The target is a DUF59 domain-containing protein from Pseudomonadota.

Target sequence: MAVKITIADDDVALDTGGIAVDAPLREKAIHALRNVYDPELPINIYDLGLIYGLEIDEAAAKAHITMTLTAPNCPVAEELPRQAQAAVAAATGFATTLKLTFDPPWNKNDLTLDVKLALGLL

Starting nanobody, numbered sequentially along the chain: QVQLQESGGGLVQAGSSLRLACAATGSISSIAVMGWYRQAPGKQRGMVAIIRSNGSTDYADSVKGRFTISRDNAKNTVYLQMNSLKPEDTATYYCHAQTTSRDGYDWDGYAYWGQGTQVTVSS

Here is the predicted structure of the unmutated complex.
């Protein structure tokens, strides 16, 4: 699975293309999360490892996100979770809740090799 | 609580246009997304078009270039202009709204649906 790095100053628009209309809802939700970016890093929040859980209950028409941030005192701690919540809600059409947690803390060492190379962490 | 009222559906011939409207009432200040979904018999309900509070939009690939979503913020009403209608656009169209609210480290959200309006496109 290839990692796409986007320079933040020229990529502020959401990309809704490239996913089948009848794709499973989980795949639609992940696709939507890959269009949400951390403001300080050139990697979307899903590939950055910020999403700890994504649960979709089709019978109840509900989705739930568990996520973290790269640091607990980030000044955009309200906006990034809101963007993630909205992305999944729009992709699924479901009522979507989200829990922000720092336990466990985000760990850059858990990133894939391709992501680490793209971020210059090796 | 949010209530959604759709209007504008009907039976038309292929190539025709229709305009759907959806007015939102109730606790509308927390609405983050409004839009349209559709469901044909035997198919899953799918997104057609959405508009966010900041004005950004998304469309299903099958309707891009033919459908346009817009919002009248003063009336809390969204519109779907459907041009060049095809028989495969035949479906029940549902207005949709989603809310958001924060409580500490938790974000709540609710999904609301209109009753649906039928659009039938004959060949």
């Amino acid at each position: 699975m290839a990692v796409k790095i986007t320079i933040a100053d020229d990529d502020v628009a959401l990309d809704t293309g490239g996913i089948a209309v009848d794709a499973p809802l989980r795949e639609k939700a992940i696709h939507a999360l890959r269009n949400v970016y951390d403001p300080e890093l050139p990697i979307n929040i899903y590939d950055l490892g910020l999403i700890y859980g994504l649960e979709i209950d089709e019978a109840a028409a509900k989705a739930h996100i568990t996520m973290t941030l790269t640091a607990p005192n980030c000044p955009v701690a309200e906006e990034l979770p809101r963007q993630a919540q909205a992305a999944v809600a729009a992709a699924t059409g479901f009522a979507t809740t989200l829990k922000l947690t720092f336990d466990p803390p985000w760990n850059k060492n858990d990133l894939t090799l391709d992501v680490k190379l793209a971020l210059g962490l090796l | 609580q949010v209530q959604l009222q759709e209007s504008g559906g009907g039976l038309v011939q292929a190539g025709s246009s229709l305009r759907l409207a959806c007015a939102a009432t109730g606790s509308i200040s927390s609405i983050a997304v409004m839009g349209w979904y559709r469901q044909a018999p035997g198919k899953q309900r799918g997104m057609v078009a959405i508009i966010r509070s900041n004005g950004s939009t998304d469309y299903a690939d099958s309707v891009k270039g033919r459908f346009t979503i817009s919002r009248d913020n003063a009336k809390n009403t969204v519109y779907l202009q459907m041009n060049s209608l095809k028989p495969e656009d035949t479906a029940t169209y549902y207005c949709h709204a989603q809310t958001t609210s924060r409580d500490g480290y938790d974000w709540d959200g609710y999904a609301y649906w209109g009753q649906g309006t039928q659009v039938t496109v004959s060949s």

All structures and binding effects here come from computation, not measurement.

## Glycine 109 to leucine

Gly109, in the binder's CDR3 loop, grazes the target's Gln85, Ala95, Thr96 and Thr97. If we introduce leucine, what we see is much looser predicted binding. No reliable binding arrangement emerges, perhaps because there is little room for a side chain here.

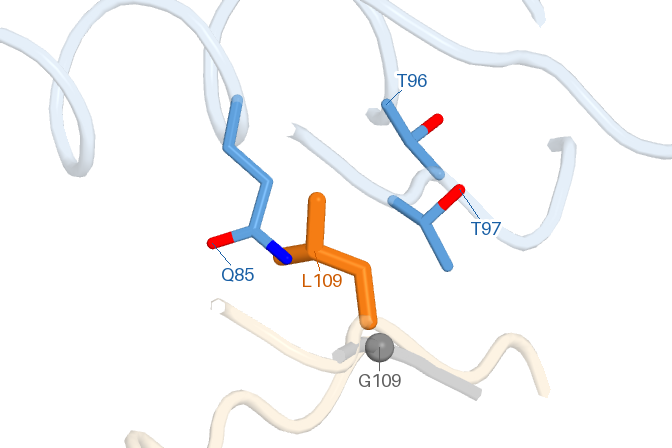
Glycine 109 (gray) to leucine (orange), overlaid on the baseline pose, with target Gln85, Thr96 and Thr97 (blue). The close-ups each come from a single predicted structure, whose polar contacts are dashed; the discussion ignores those that don't recur across predictions.

## Glutamine 98 to tryptophan

Gln98 in CDR3 rests against the target's Ala89. With the starting design as the baseline, tryptophan here lowers predicted affinity. The binder docks differently, with Trp98 against target Glu40, Leu41, Pro42 and Leu119 and hydrogen-bonded to the Leu119 backbone. The large ring may not fit the original site.

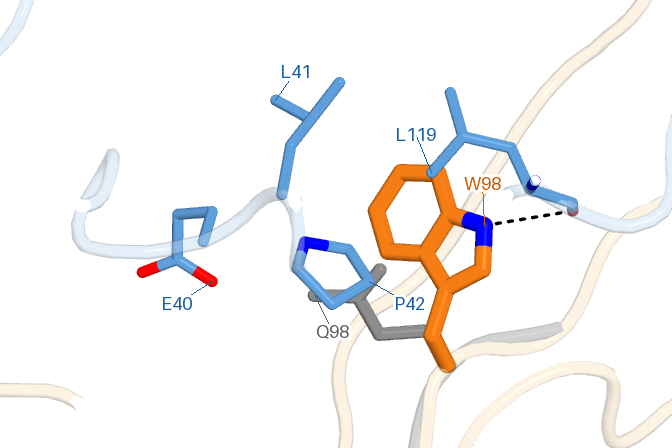
Glutamine 98 to tryptophan, overlaid in the variant's pose, with target Glu40, Leu41, Pro42 and Leu119.

## Glutamine 98 to aspartate

This variant swaps the same glutamine, next to target Ala89, for a shorter, negatively charged residue. With aspartate in place, modelled binding stays about level. The pose changes, however, and Asp98 only brushes target Ala60, Lys62 and Ala95, so this says little about its fit at the original site. Gln98 stays.

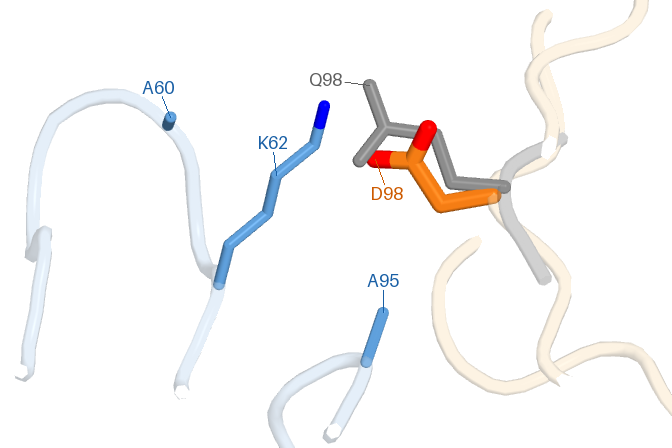
Glutamine 98 to aspartate, overlaid in the variant's pose, with target Ala60, Lys62 and Ala95.

## Tyrosine 105 to phenylalanine

Tyr105 in CDR3 lies against target Leu100 and Phe102 and pairs backbone to backbone with Leu100. It is changed to phenylalanine. The predicted outcome is a steep decline in binding, with no dependable pose. Only the hydroxyl is removed, which suggests that it matters, although the contacts don't show why.

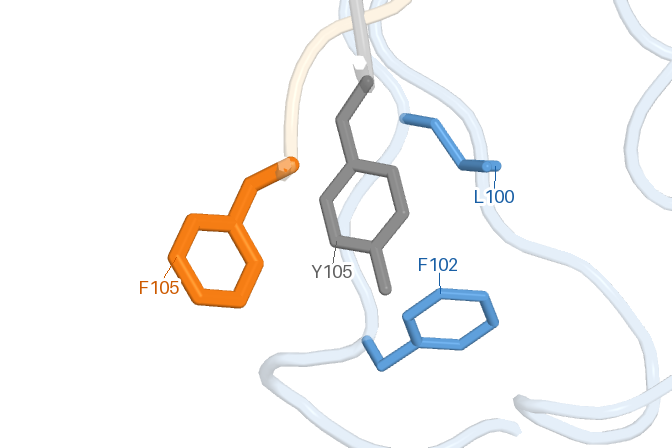
Tyrosine 105 to phenylalanine, with target Leu100 and Phe102.

## Alanine 111 to tryptophan

Ala111 in CDR3 sits against the target's Ala95. For this binder, changing it to tryptophan is predicted to hinder binding severely. The complex becomes uncertain, probably because a spot where two methyl groups meet cannot take a bulky ring.

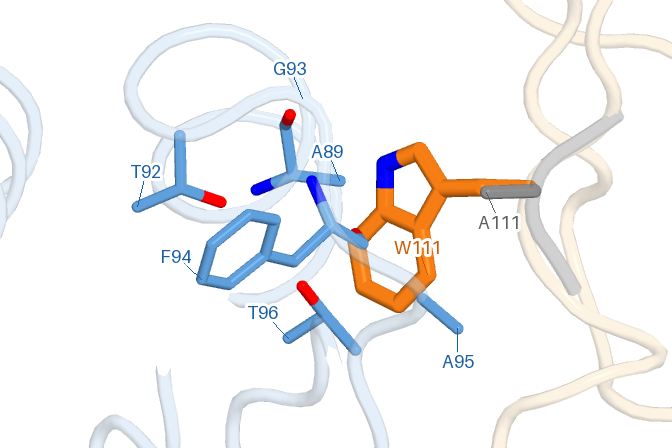
Alanine 111 to tryptophan, overlaid on the baseline pose, with target Ala89 and Thr92 through Thr96.

## Tyrosine 105 to arginine

The binder's Tyr105 leans on target Leu100 and Phe102. If we introduce arginine, we see far looser computed binding and no convincing pose. A flexible, charged side chain likely suits these greasy neighbors poorly. Since phenylalanine also fares badly, the position may need both ring and hydroxyl.

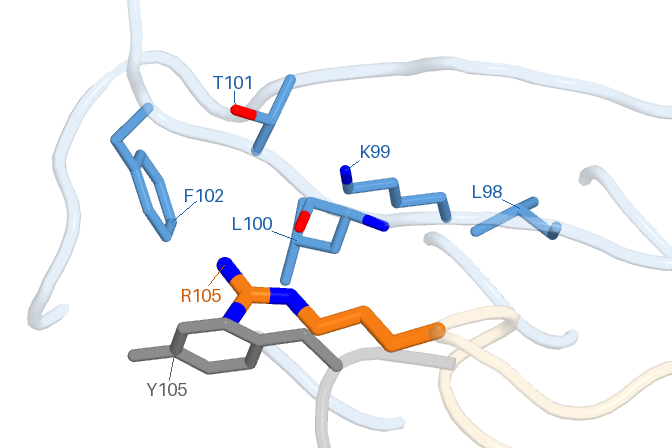
Tyrosine 105 to arginine, overlaid on the baseline pose, with target Leu98 through Phe102.

## Isoleucine 50 to tryptophan

Ile50 in CDR2 makes glancing contact with Ala90 on a target helix. Against the baseline, tryptophan here sharply lowers predicted affinity. The binder cannot be placed reliably, possibly because the added bulk holds it off the helix.

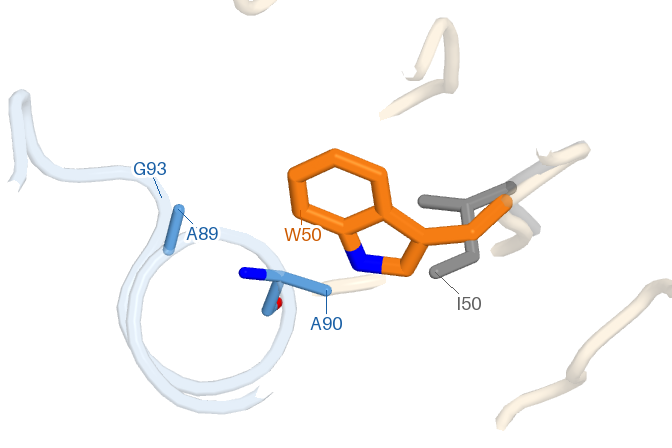
Isoleucine 50 to tryptophan, overlaid on the baseline pose, with target Ala89, Ala90 and Gly93.

## Aspartate 58 to phenylalanine

Asp58 in CDR2 has no lasting contact with the target. With phenylalanine in place, modelled binding falls a long way, leaving no trustworthy pose. The contacts don't explain this loss.

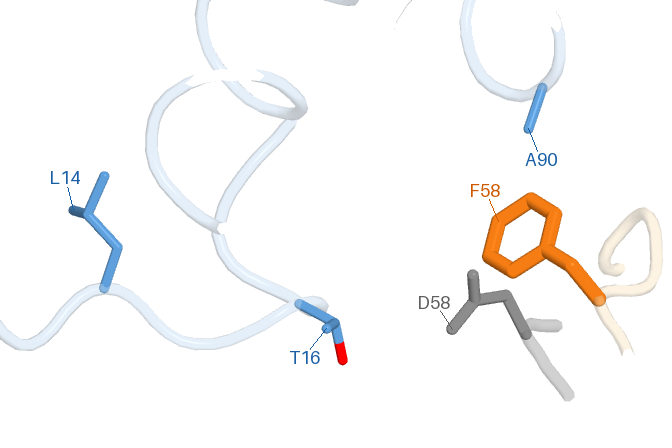
Aspartate 58 to phenylalanine, with target Leu14, Thr16 and Ala90.

## Glycine 109 to asparagine

The binder's Gly109, which skims target Gln85 and Ala95 through Thr97, is changed to asparagine. The computed outcome is a large decline in binding, without a clear docking arrangement. A polar side chain fares as leucine did, suggesting that glycine's small size or backbone flexibility is what counts.

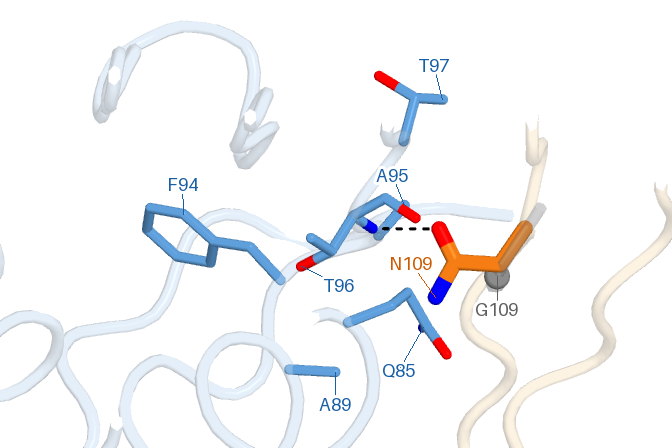
Glycine 109 to asparagine, with target Gln85, Ala89 and Phe94 through Thr97.

## Tyrosine 110 to tryptophan

Tyr110 in CDR3 only just reaches the target's Ala95. For this binder, tryptophan here is expected to hinder binding greatly. No well-defined complex results. Such a light contact hardly explains the drop, though the larger ring could disturb the loop's shape.

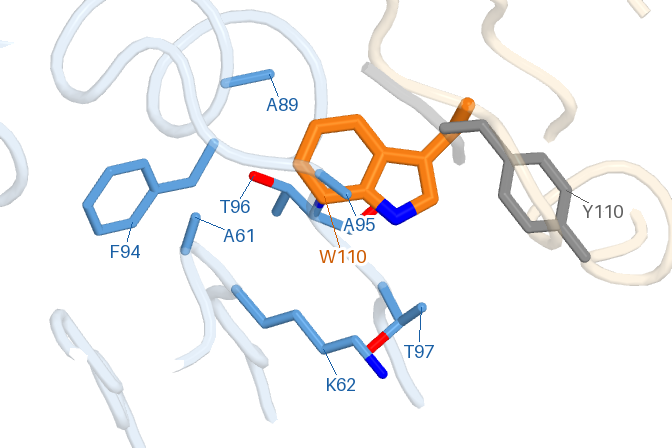
Tyrosine 110 to tryptophan, overlaid on the baseline pose, with target residues including Lys62 and Phe94 through Thr97.

## Isoleucine 50 to valine

The binder's Ile50 lightly touches target Ala90. If we introduce valine, one carbon smaller, we see tighter predicted binding. Val50 now nestles against Ala90. Together with the tryptophan result, this suggests that a compact side chain lets the helix sit more snugly. This variant becomes the baseline.

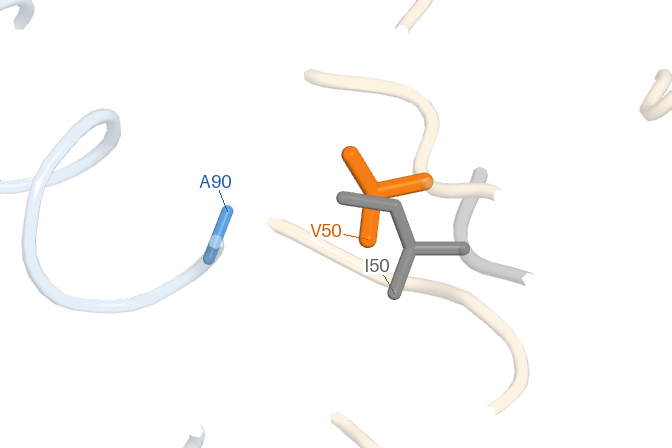
Isoleucine 50 to valine, with target Ala90.

## Serine 29 to phenylalanine

Ser29 in CDR1 makes no consistent contact with the target. With the Val50 design as the baseline, phenylalanine here raises predicted affinity. Phe29 makes no consistent contact either, so the gain is unexplained, though an effect on loop shape is possible. The change is carried forward.

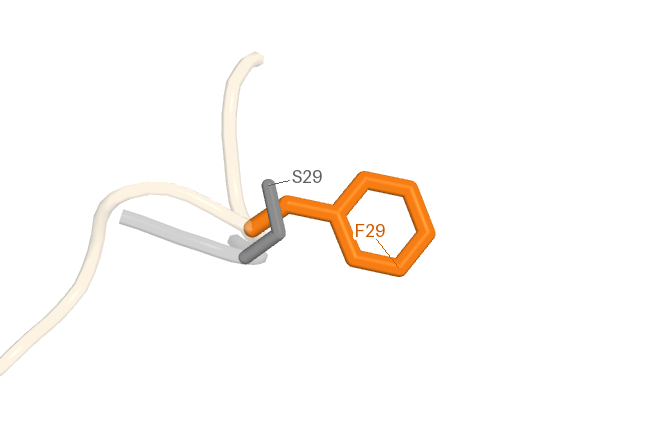
Serine 29 to phenylalanine, with no target residue near enough to draw.

## Tryptophan 107 to tyrosine

Trp107 in CDR3 lies against target Glu78, Pro81, Leu98 and Leu100, and its backbone hydrogen-bonds to that of Leu98. With tyrosine in place, computed binding stays roughly level.

Tyr107 keeps the backbone bond and touches Pro81, Arg82 and Leu98. Elsewhere, binder Thr100 gains a hydrogen bond to target Arg82, and binder Tyr105 gains contact with target Phe102. These may offset the smaller ring's shorter reach. The baseline keeps Trp107.

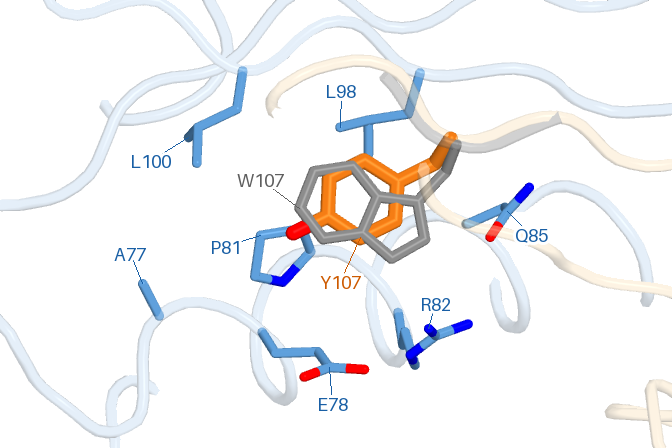
Tryptophan 107 to tyrosine, with target residues including Glu78, Pro81, Arg82, Leu98 and Leu100.

## Arginine 52 to phenylalanine

Arg52 in CDR2, which brushes target Ala86 and Ala87, is changed to phenylalanine. The predicted outcome for binding is an improvement.

Phe52 lies across Ala86, Ala87 and Ala90, and binder Gln98 gains a hydrogen bond to the backbone of target Thr96. The alanines form a low, nonpolar patch that probably suits a flat ring better than a charge. Phe52 joins Val50 and Phe29 in the baseline.

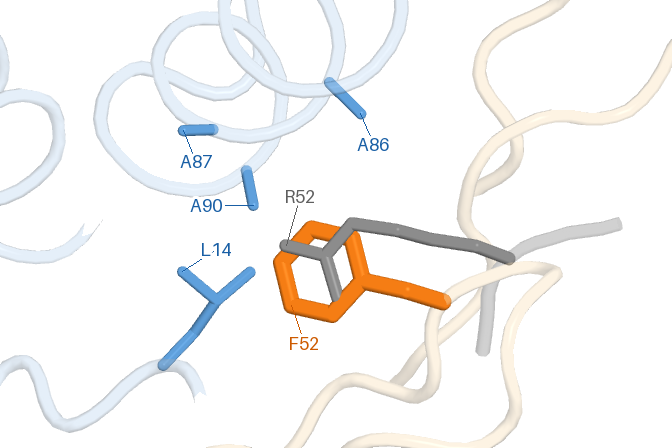
Arginine 52 to phenylalanine, with target Leu14, Ala86, Ala87 and Ala90.

## Aspartate 108 to isoleucine

Asp108 in CDR3 uses its backbone to hydrogen-bond with target Gln85. For this binder, isoleucine here is predicted to be about neutral for binding. The bond survives, likely because it doesn't involve the swapped side chain. Binder Gln98 gains a hydrogen bond to the target's Phe94 backbone and binder Trp107 meets target Arg82, without a clear benefit. Asp108 stays.

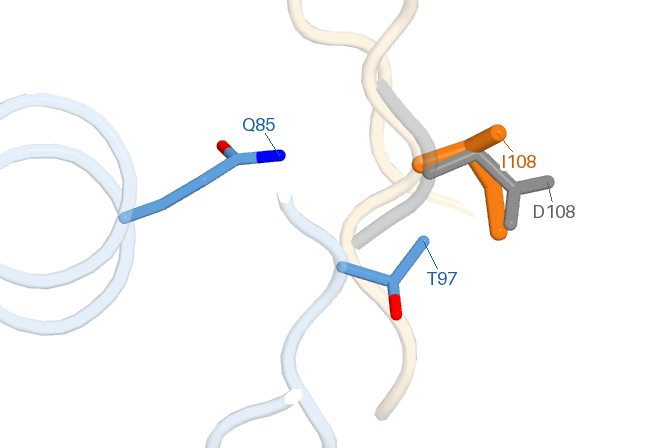
Aspartate 108 to isoleucine, with target Gln85 and Thr97.

## Tryptophan 107 to phenylalanine

In the current baseline, binder Trp107 touches target Pro81, Leu98 and Leu100 and pairs with the Leu98 backbone. If we introduce phenylalanine, we see essentially steady predicted binding.

Phe107 keeps that pairing, contacts Glu78, Pro81, Arg82 and Leu98, and hydrogen-bonds through its backbone to Gln85. Binder Thr100 again bonds to target Arg82, and binder Tyr105 meets target Phe102. The site seems to accept several aromatic rings. Trp107 is retained.

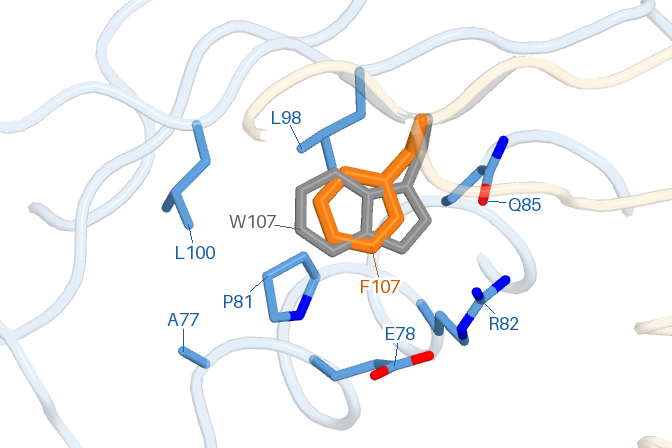
Tryptophan 107 to phenylalanine, with target residues including Glu78, Pro81, Arg82, Gln85 and Leu98.

## Valine 33 to leucine

Val33 in CDR1 rests on target Ala86. Changing it to leucine keeps predicted affinity near the baseline. Leu33 additionally reaches target Ala89 and Ala90, but binder Thr100 loses contact with target Arg82, and binder Gln98 shifts its hydrogen bond from the target's Thr96 backbone to that of Phe94. Gains and losses may cancel, and Val33 stays.

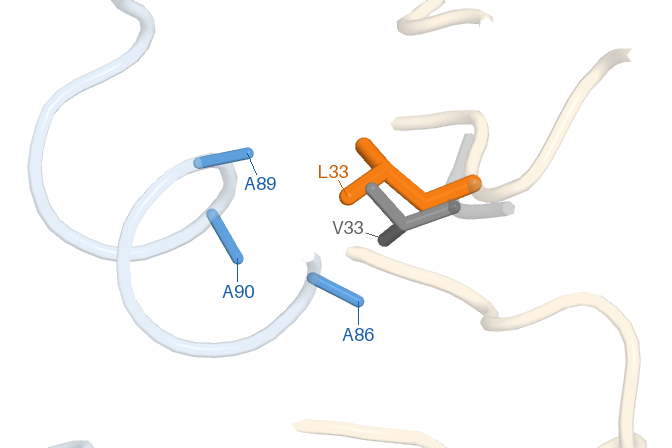
Valine 33 to leucine, with target Ala86, Ala89 and Ala90.

## What this target wants

The best design combines isoleucine 50 to valine, serine 29 to phenylalanine and arginine 52 to phenylalanine. It is predicted to bind far better than the start, with a confidently modelled interface.

Final sequence: QVQLQESGGGLVQAGSSLRLACAATGSIFSIAVMGWYRQAPGKQRGMVAVIFSNGSTDYADSVKGRFTISRDNAKNTVYLQMNSLKPEDTATYYCHAQTTSRDGYDWDGYAYWGQGTQVTVSS

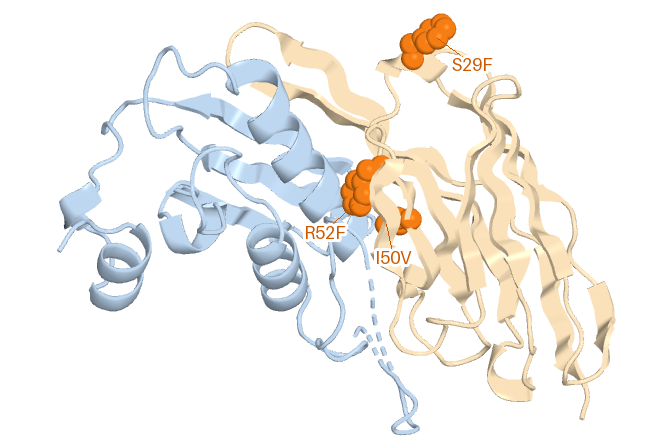
The final complex, with the target pale blue, the binder pale orange and the changed side chains Phe29, Val50 and Phe52 as orange spheres.

CDR3 carries much of the modelled interface. Its Tyr105 and Trp107 pair with the target strand's backbone at Leu100 and Leu98, while its Thr100 and Asp108 hydrogen-bond to target Gln85. Binder Arg102 and Asp106 form salt bridges with target Glu78 and Lys99. The framework helps too, with Tyr37 and Trp113 against target Gly93.

The predictions favor nonpolar side chains facing the target's alanine-rich helix: a compact valine at binder position 50, a phenylalanine at 52, and valine or leucine at 33. They also favor Phe29, for unclear reasons. In CDR3 they favor tyrosine at 105, glycine at 109 and a small residue at 111, with Gln98 preserving the pose. Position 107 accepts each aromatic tried, and 108 takes aspartate or isoleucine.

By the same predictions, the changes to avoid are tryptophan at binder positions 50, 98, 110 or 111, phenylalanine at 58, and replacing Tyr105 or Gly109.